# Side-chain substitutions in a minibinder against a clostridial biotin carboxyl carrier protein

The target was the biotin carboxyl carrier protein of acetyl-CoA carboxylase from Clostridia.

Target sequence: MNIKDIKALASVLQQADLTALDYSEGDMHIRLERNAPKLAAAVPQTLGEPVSLPAPVEEKNDFNNLSEVKSPMVGVFYAAPAPDAQPYVKVGDTVEKGQVICLIEAMKLMNDITAPVSGRIVDICAQDGAVLEYGQTIMKIV

Starting binder: GRMRRALRKMGENVVNMAVKIFDIESPKVIEEMKRAERKIAREAGSIEEFFAEMKKVMKRIAKREGRRSRGLMIVMEDMKEAMLKAQ

Backbone model:
Amino acid sequence: MNIKDIKALASVLQQADLTALDYSEGDMHIRLERNAPKLAAAVPQTLGEPVSLPAPVEEKNDFNNLSEVKSPMVGVFYAAPAPDAQPYVKVGDTVEKGQVICLIEAMKLMNDITAPVSGRIVDICAQDGAVLEYGQTIMKIV
Amino acid sequence: GRMRRALRKMGENVVNMAVKIFDIESPKVIEEMKRAERKIAREAGSIEEFFAEMKKVMKRIAKREGRRSRGLMIVMEDMKEAMLKAQ
Repeated sequence: MNIKDIKALASVLQQADLTALDYSEGDMHIRLERNAPKLAAAVPQTLGEPVSLPAPVEEKNDFNNLSEVKSPMVGVFYAAPAPDAQPYVKVGDTVEKGQVICLIEAMKLMNDITAPVSGRIVDICAQDGAVLEYGQTIMKIV
Repeated sequence: GRMRRALRKMGENVVNMAVKIFDIESPKVIEEMKRAERKIAREAGSIEEFFAEMKKVMKRIAKREGRRSRGLMIVMEDMKEAMLKAQ
């Protein structure tokens, strides 16, 4: 596959208003992704250190951004660090990226789950003791 | 006018967020939300009235679908405040 073919695929992705395109042919795998236009300056949010350009406050004003926290493993959901402790978060709370928001017990180990983005919790989709599947949504953040 | 267009755009955002927060899969329920939004956006006389009516509809739908509405109410309050600051 040459550069012309890759350019054609990128044009199709853009013209069809798709956010991602996966292509595989034999041993060759190509994934093209499309980010928001303003933040698509090279690959600023996927590889670089995310620090010096924290997401502009304008994302709250967009109101189209909802992030889902998904379970990275099969396990049991717990909202609090211990029995009778207060939950890490409640609906309405503001969280910061990296903040611990719940635990998942897998293979007798308790795994801290952190917020993938800063924002406000708008849904908690699991209850204590619920068994989560890999990729199951457990919280929603705006 | 300009107000009506802004309410329609914000109403579309409210519906989109409701579908995502409530995890609505039924096209029938989604169309019900859209129809209600279009009516409210057309008839509301103020930003405050628009959001009051939208909250009522979304609470009713959430209850019927067995969903919690608190998260969406928080988002809608933020949306309302943003529109009020922008006028």

All structures and binding outcomes described here were predicted by computation, and none was measured.

Variant 1. The first variant combined I40→K + V75→L. Binder I40, in helix 2, had no persistent contact with the target, while V75, in helix 4, lay against target V142. The pair was predicted to be advantageous and became the baseline. K40 made no lasting contact either, but L75 reached target F63 as well as V142. Binder I74 also gained target G92, and binder M17 lost V142. The longer leucine plausibly bridged two hydrophobic side chains, although this variant could not separate the two substitutions.

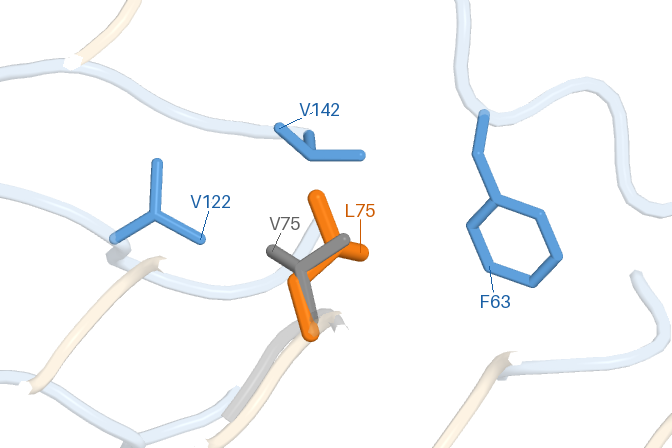
V75→L beside target F63, V122 and V142, with the old binder laid onto the new pose (old side chain gray, new orange, target blue). In every panel, a dashed line is a polar contact in that particular model; only those that persist from model to model count as bonds in the text.

Variant 2. R68→F replaced a loop arginine that formed a salt bridge with target D123 and a hydrogen bond to the backbone of target I124. The result was a large predicted loss. F68 found no stable partner, and a new hydrogen bond from binder S69 to the target V122 backbone did not compensate. The likely cause was that a phenyl ring supplies neither the charge nor the donors that this polar site accepts.

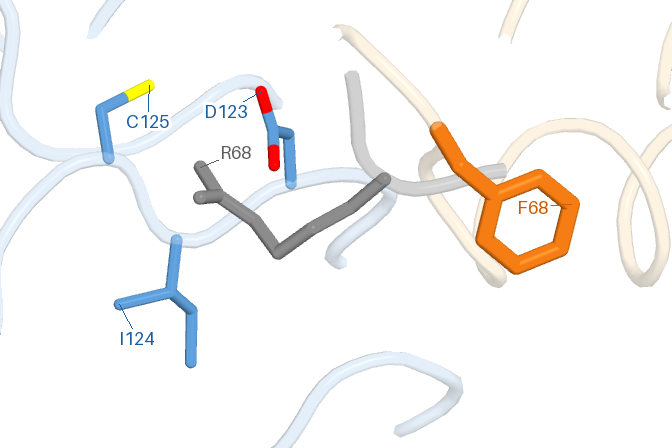
R68→F with target D123, I124 and C125.

Variant 3. N16→Q lengthened a helix 1 side chain that had no regular partner on the target. The variant ranked worse. Q16 only grazed target N64, and the contacts offered no clear explanation.

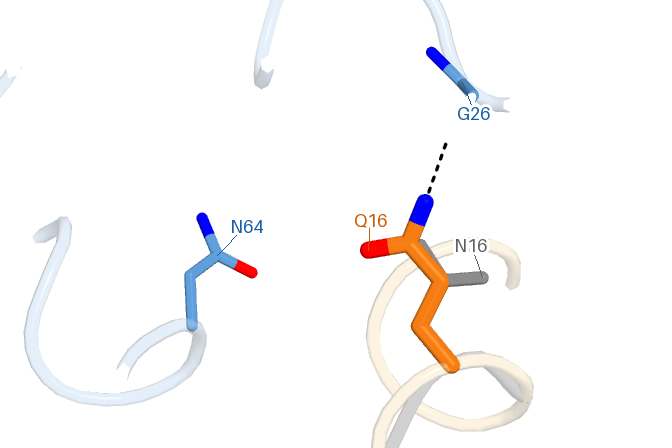
N16→Q near target G26 and N64, with the old binder laid onto the new pose.

Variant 4. M17→Q altered a helix 1 methionine that rested on target F63, N64 and L66. It was predicted to be damaging. Q17 still touched F63 and N64 and formed hydrogen bonds to the backbone of F63, N64 and N65, but it lost L66. Polar groups must shed water to form such bonds, so they may have been a poor exchange for methionine's nonpolar packing.

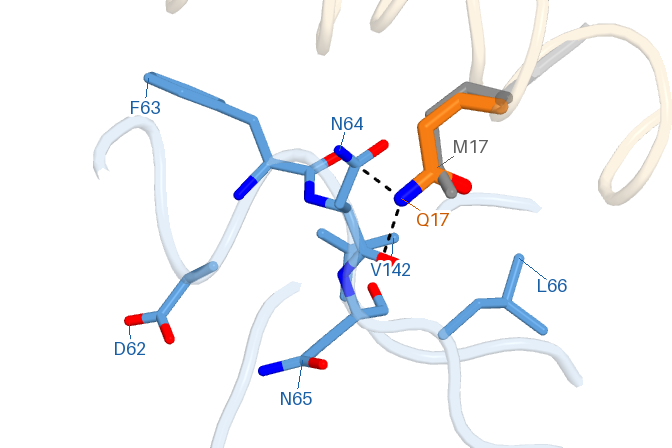
M17→Q with target D62 through L66 and V142.

Variant 5. A41→V enlarged a helix 2 residue with no sustained target contact. It gave a predicted gain and was carried forward. V41 also stayed off the target, while binder N13 acquired a hydrogen bond to the backbone of target D62. The effect was presumably indirect, perhaps an adjustment in how the binder's helices sat together.

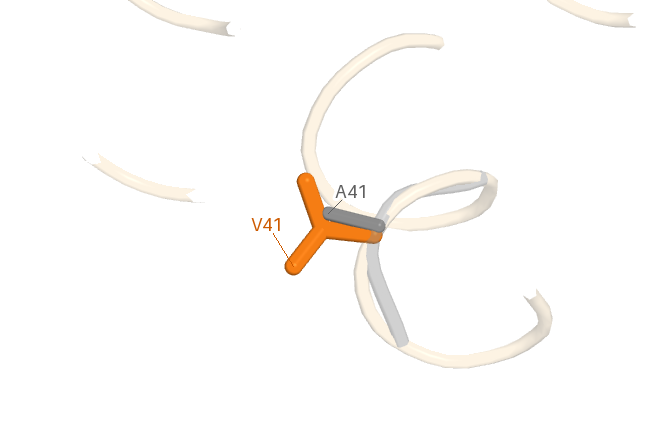
A41→V, with the old binder laid onto the new pose and no target residue close enough to draw.

Variant 6. I21→L + A82→S changed two interface positions. I21, in helix 1, lay against target V122 and hydrogen-bonded through its backbone to target K140; A82, in helix 4, touched target F63. The variant ranked far worse, and the binder could no longer be placed reliably on the target. Altered branching at 21 or a hydroxyl beside the F63 ring could each have been responsible.

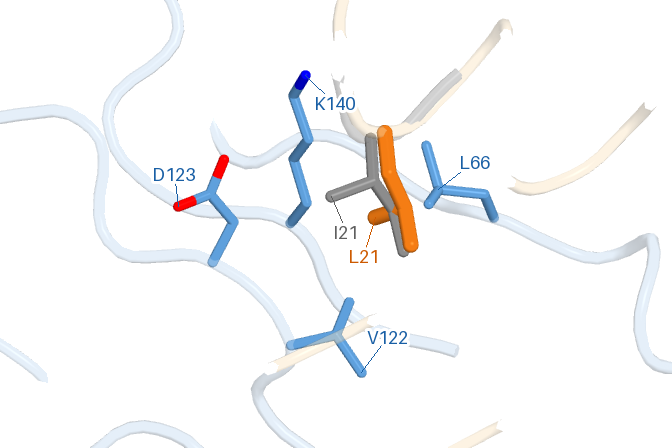
I21→L with target L66, V122, D123 and K140.

Variant 7. R70→K exchanged one basic residue for another in helix 4, where the arginine leaned on target V91. The substitution was predicted to be tolerated, with essentially no change in rank, and the baseline kept R70. Lysine preserved the V91 contact, probably because both side chains offer a flexible hydrocarbon stem.

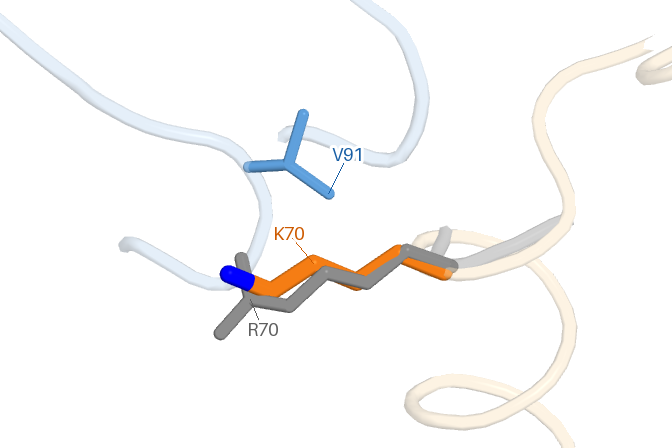
R70→K beside target V91.

Variant 8. F22→M removed an aromatic ring from helix 1 that had not engaged the target in any lasting way. This variant ranked better and became the baseline. M22 made no persistent contact, and binder K20 lost its hydrogen bond to the target N64 backbone. The contacts did not account for the gain, which may have arisen within the binder.

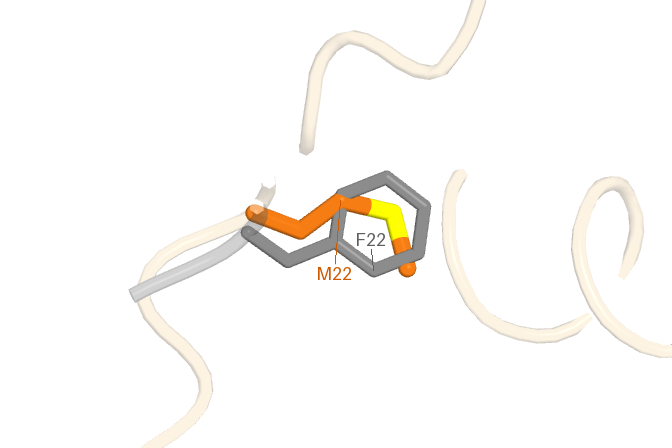
F22→M, with no target residue close enough to draw.

Variant 9. N13→V + K20→M made two helix 1 positions nonpolar. N13 had been hydrogen-bonded to the target D62 backbone; K20 lay on target L66, with its own backbone bonded to target K140. A predicted loss followed. V13 traded its hydrogen bond for packing with target F63 and N64, M20 retained both of the lysine's contacts, and binder N16 gained a hydrogen bond to N64. Losing either the D62 bond or the lysine's charge may have mattered, but neither was tested alone.

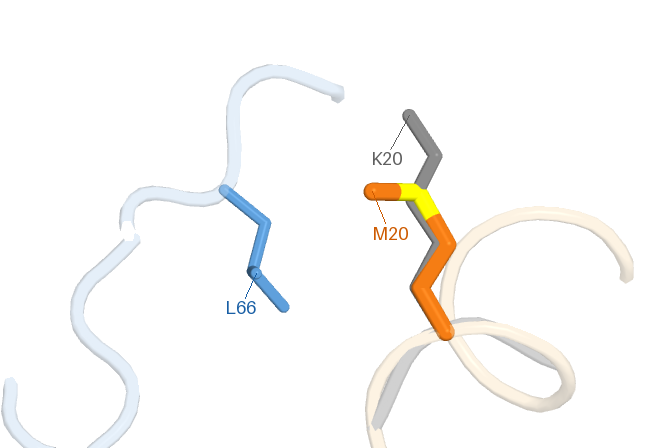
K20→M beside target L66, with the old binder laid onto the new pose.

Variant 10. R68→H replaced the loop arginine paired with target D123. The variant ranked worse. H68 held no lasting contact, the acidic binder D23 came close to the like-charged target D123, and binder L75 lost target V142. Binder R70 did gain a hydrogen bond to the target V91 backbone. Histidine is shorter than arginine and mostly neutral, so, as with phenylalanine, the missing salt bridge was the probable cause.

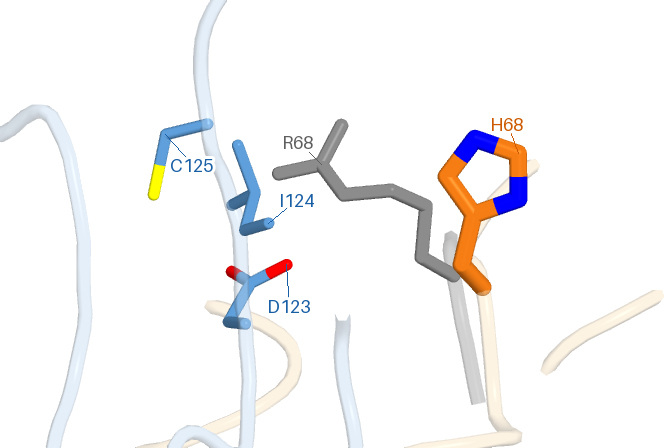
R68→H with target D123, I124 and C125.

Variant 11. I21→M put an unbranched side chain in place of the isoleucine that touched target V122 and bonded through its backbone to K140. This was predicted to be severely damaging, and no dependable binding arrangement emerged. Methionine is also hydrophobic, so the position apparently depended on isoleucine's compact, β-branched shape. The same requirement could have contributed to the loss in variant 6.

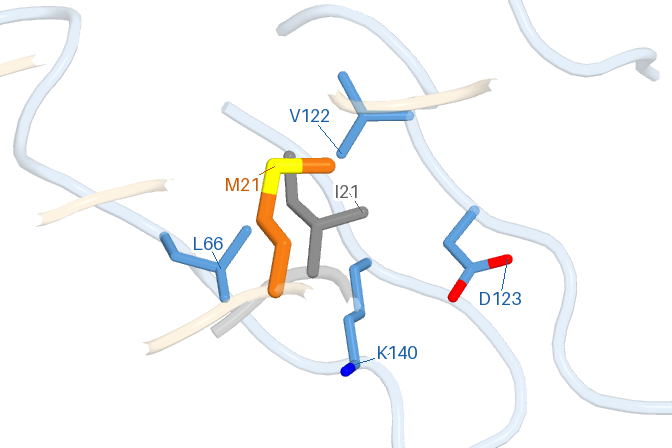
I21→M with target L66, V122, D123 and K140.

Variant 12. L75→V + D78→Q altered one face of helix 4. L75 spanned target F63 and V142, while D78 touched F63 and formed a salt bridge with target R120. The predicted loss was large, and the binder's placement became uncertain. Shortening a hydrophobic side chain while neutralizing a paired charge probably weakened adjacent supports, although their shares could not be assigned here.

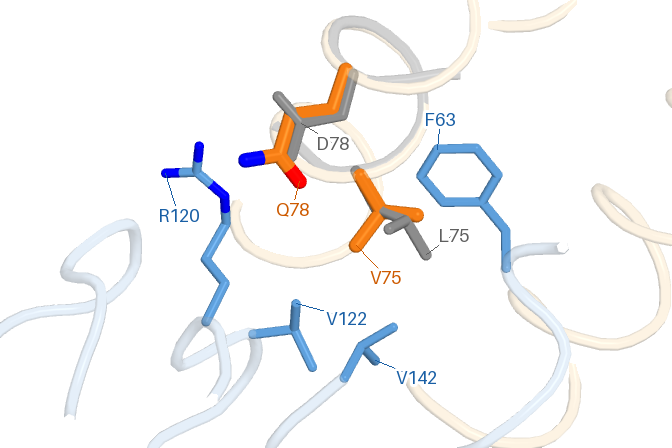
L75→V + D78→Q with target F63, R120, V122 and V142, the variant laid onto the baseline's pose.

Variant 13. R70→W introduced a bulky ring where arginine rested against target V91. It ranked worse, although W70 still touched V91. Since lysine had been tolerated, the site seemed to prefer a flexible or positively charged side chain, but the contacts did not show why.

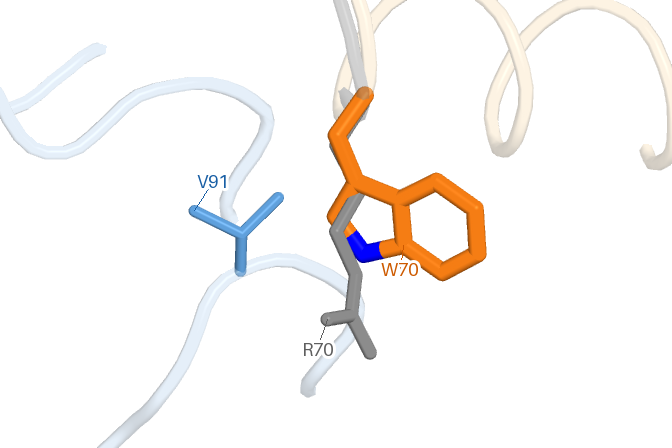
R70→W beside target V91.

Variant 14. A82→Y greatly enlarged the alanine next to target F63. The predicted effect was neutral, and the baseline kept A82. Y82 reached target N61 as well as F63. Binder N13 switched its hydrogen bond from the target D62 backbone to N64, binder K20 regained its bond to the N64 backbone, and binder D78 lost F63. The site evidently had room for a ring, with gains and losses perhaps cancelling.

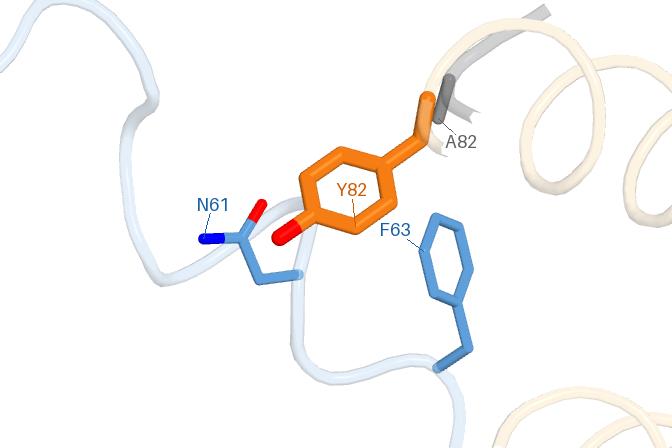
A82→Y with target N61 and F63.

Variant 15. L75→V, made alone, restored the starting residue where leucine contacted target F63 and V142. The reversion was predicted to be damaging. V75 kept only V142; binder I74 lost target G92 and binder D78 lost F63, although binder K20 recovered its bond to the target N64 backbone. This supported a contribution from leucine's reach in variant 1. The loss was milder than in variant 12, suggesting that D78→Q had done additional harm there.

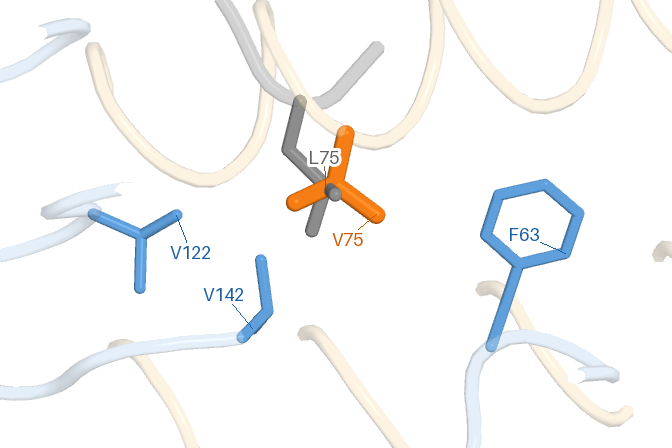
L75→V with target F63, V122 and V142.

Variant 16. I21→W + I74→T replaced two isoleucines. I21 contacted target V122 and, through its backbone, K140, while I74, in helix 4, lay across target V91, G92 and R120. The variant ranked far worse and yielded no trustworthy model of the complex. Tryptophan's bulk would fit the picture of a shape-sensitive position 21, but the smaller, polar threonine may also have weakened packing.

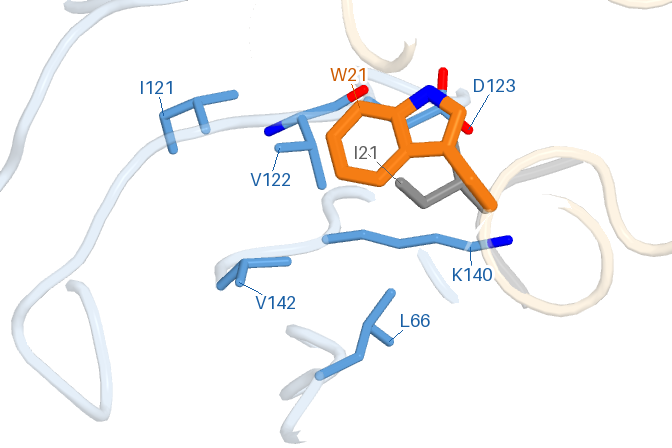
I21→W with target L66, I121, V122, D123, K140 and V142, the variant laid onto the baseline's pose.

The best design was variant 8, carrying F22→M + I40→K + A41→V + V75→L. It ranked far better than the starting binder, and its interface was predicted with confidence.

Final binder: GRMRRALRKMGENVVNMAVKIMDIESPKVIEEMKRAERKKVREAGSIEEFFAEMKKVMKRIAKREGRRSRGLMILMEDMKEAMLKAQ

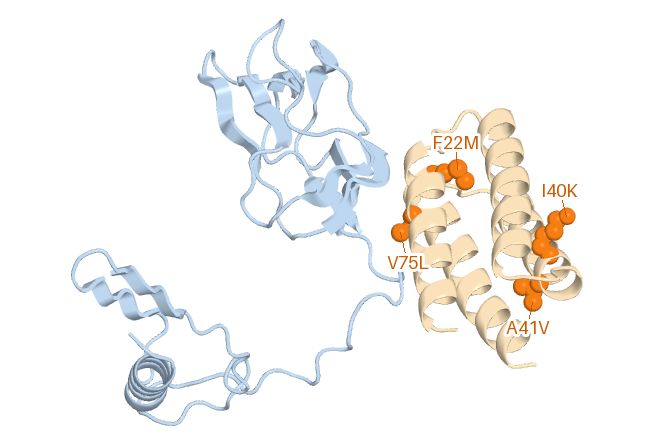
The final complex, with the target pale blue, the binder pale orange and the substituted side chains as orange spheres.

The predictions favored a hydrophobic center supplied by binder helices 1 and 4. Target F63 was surrounded by binder M10, M17, L75, D78, M79 and A82. Position 75 did better with leucine, long enough to span F63 and V142, and position 17 with methionine, which reached target L66. Every variant that replaced I21, against target V122, suffered a large predicted loss. I74 covered target V91, G92 and R120, but was never changed alone.

Around this center, the predictions favored complementary charges: binder R68 against target D123 and, on less direct evidence, binder D78 against target R120. In the final model, binder D23 also paired with target K140, despite lying near target E68, and N13 bonded to the target D62 backbone. Position 70 accepted arginine or lysine, and position 82 alanine or tyrosine. Off the interface, M22 and V41 were preferred for reasons the contacts left open. The changes to avoid were reshaping I21, removing the charge at 68, shortening L75, and placing glutamine at 16 or 17 or tryptophan at 70.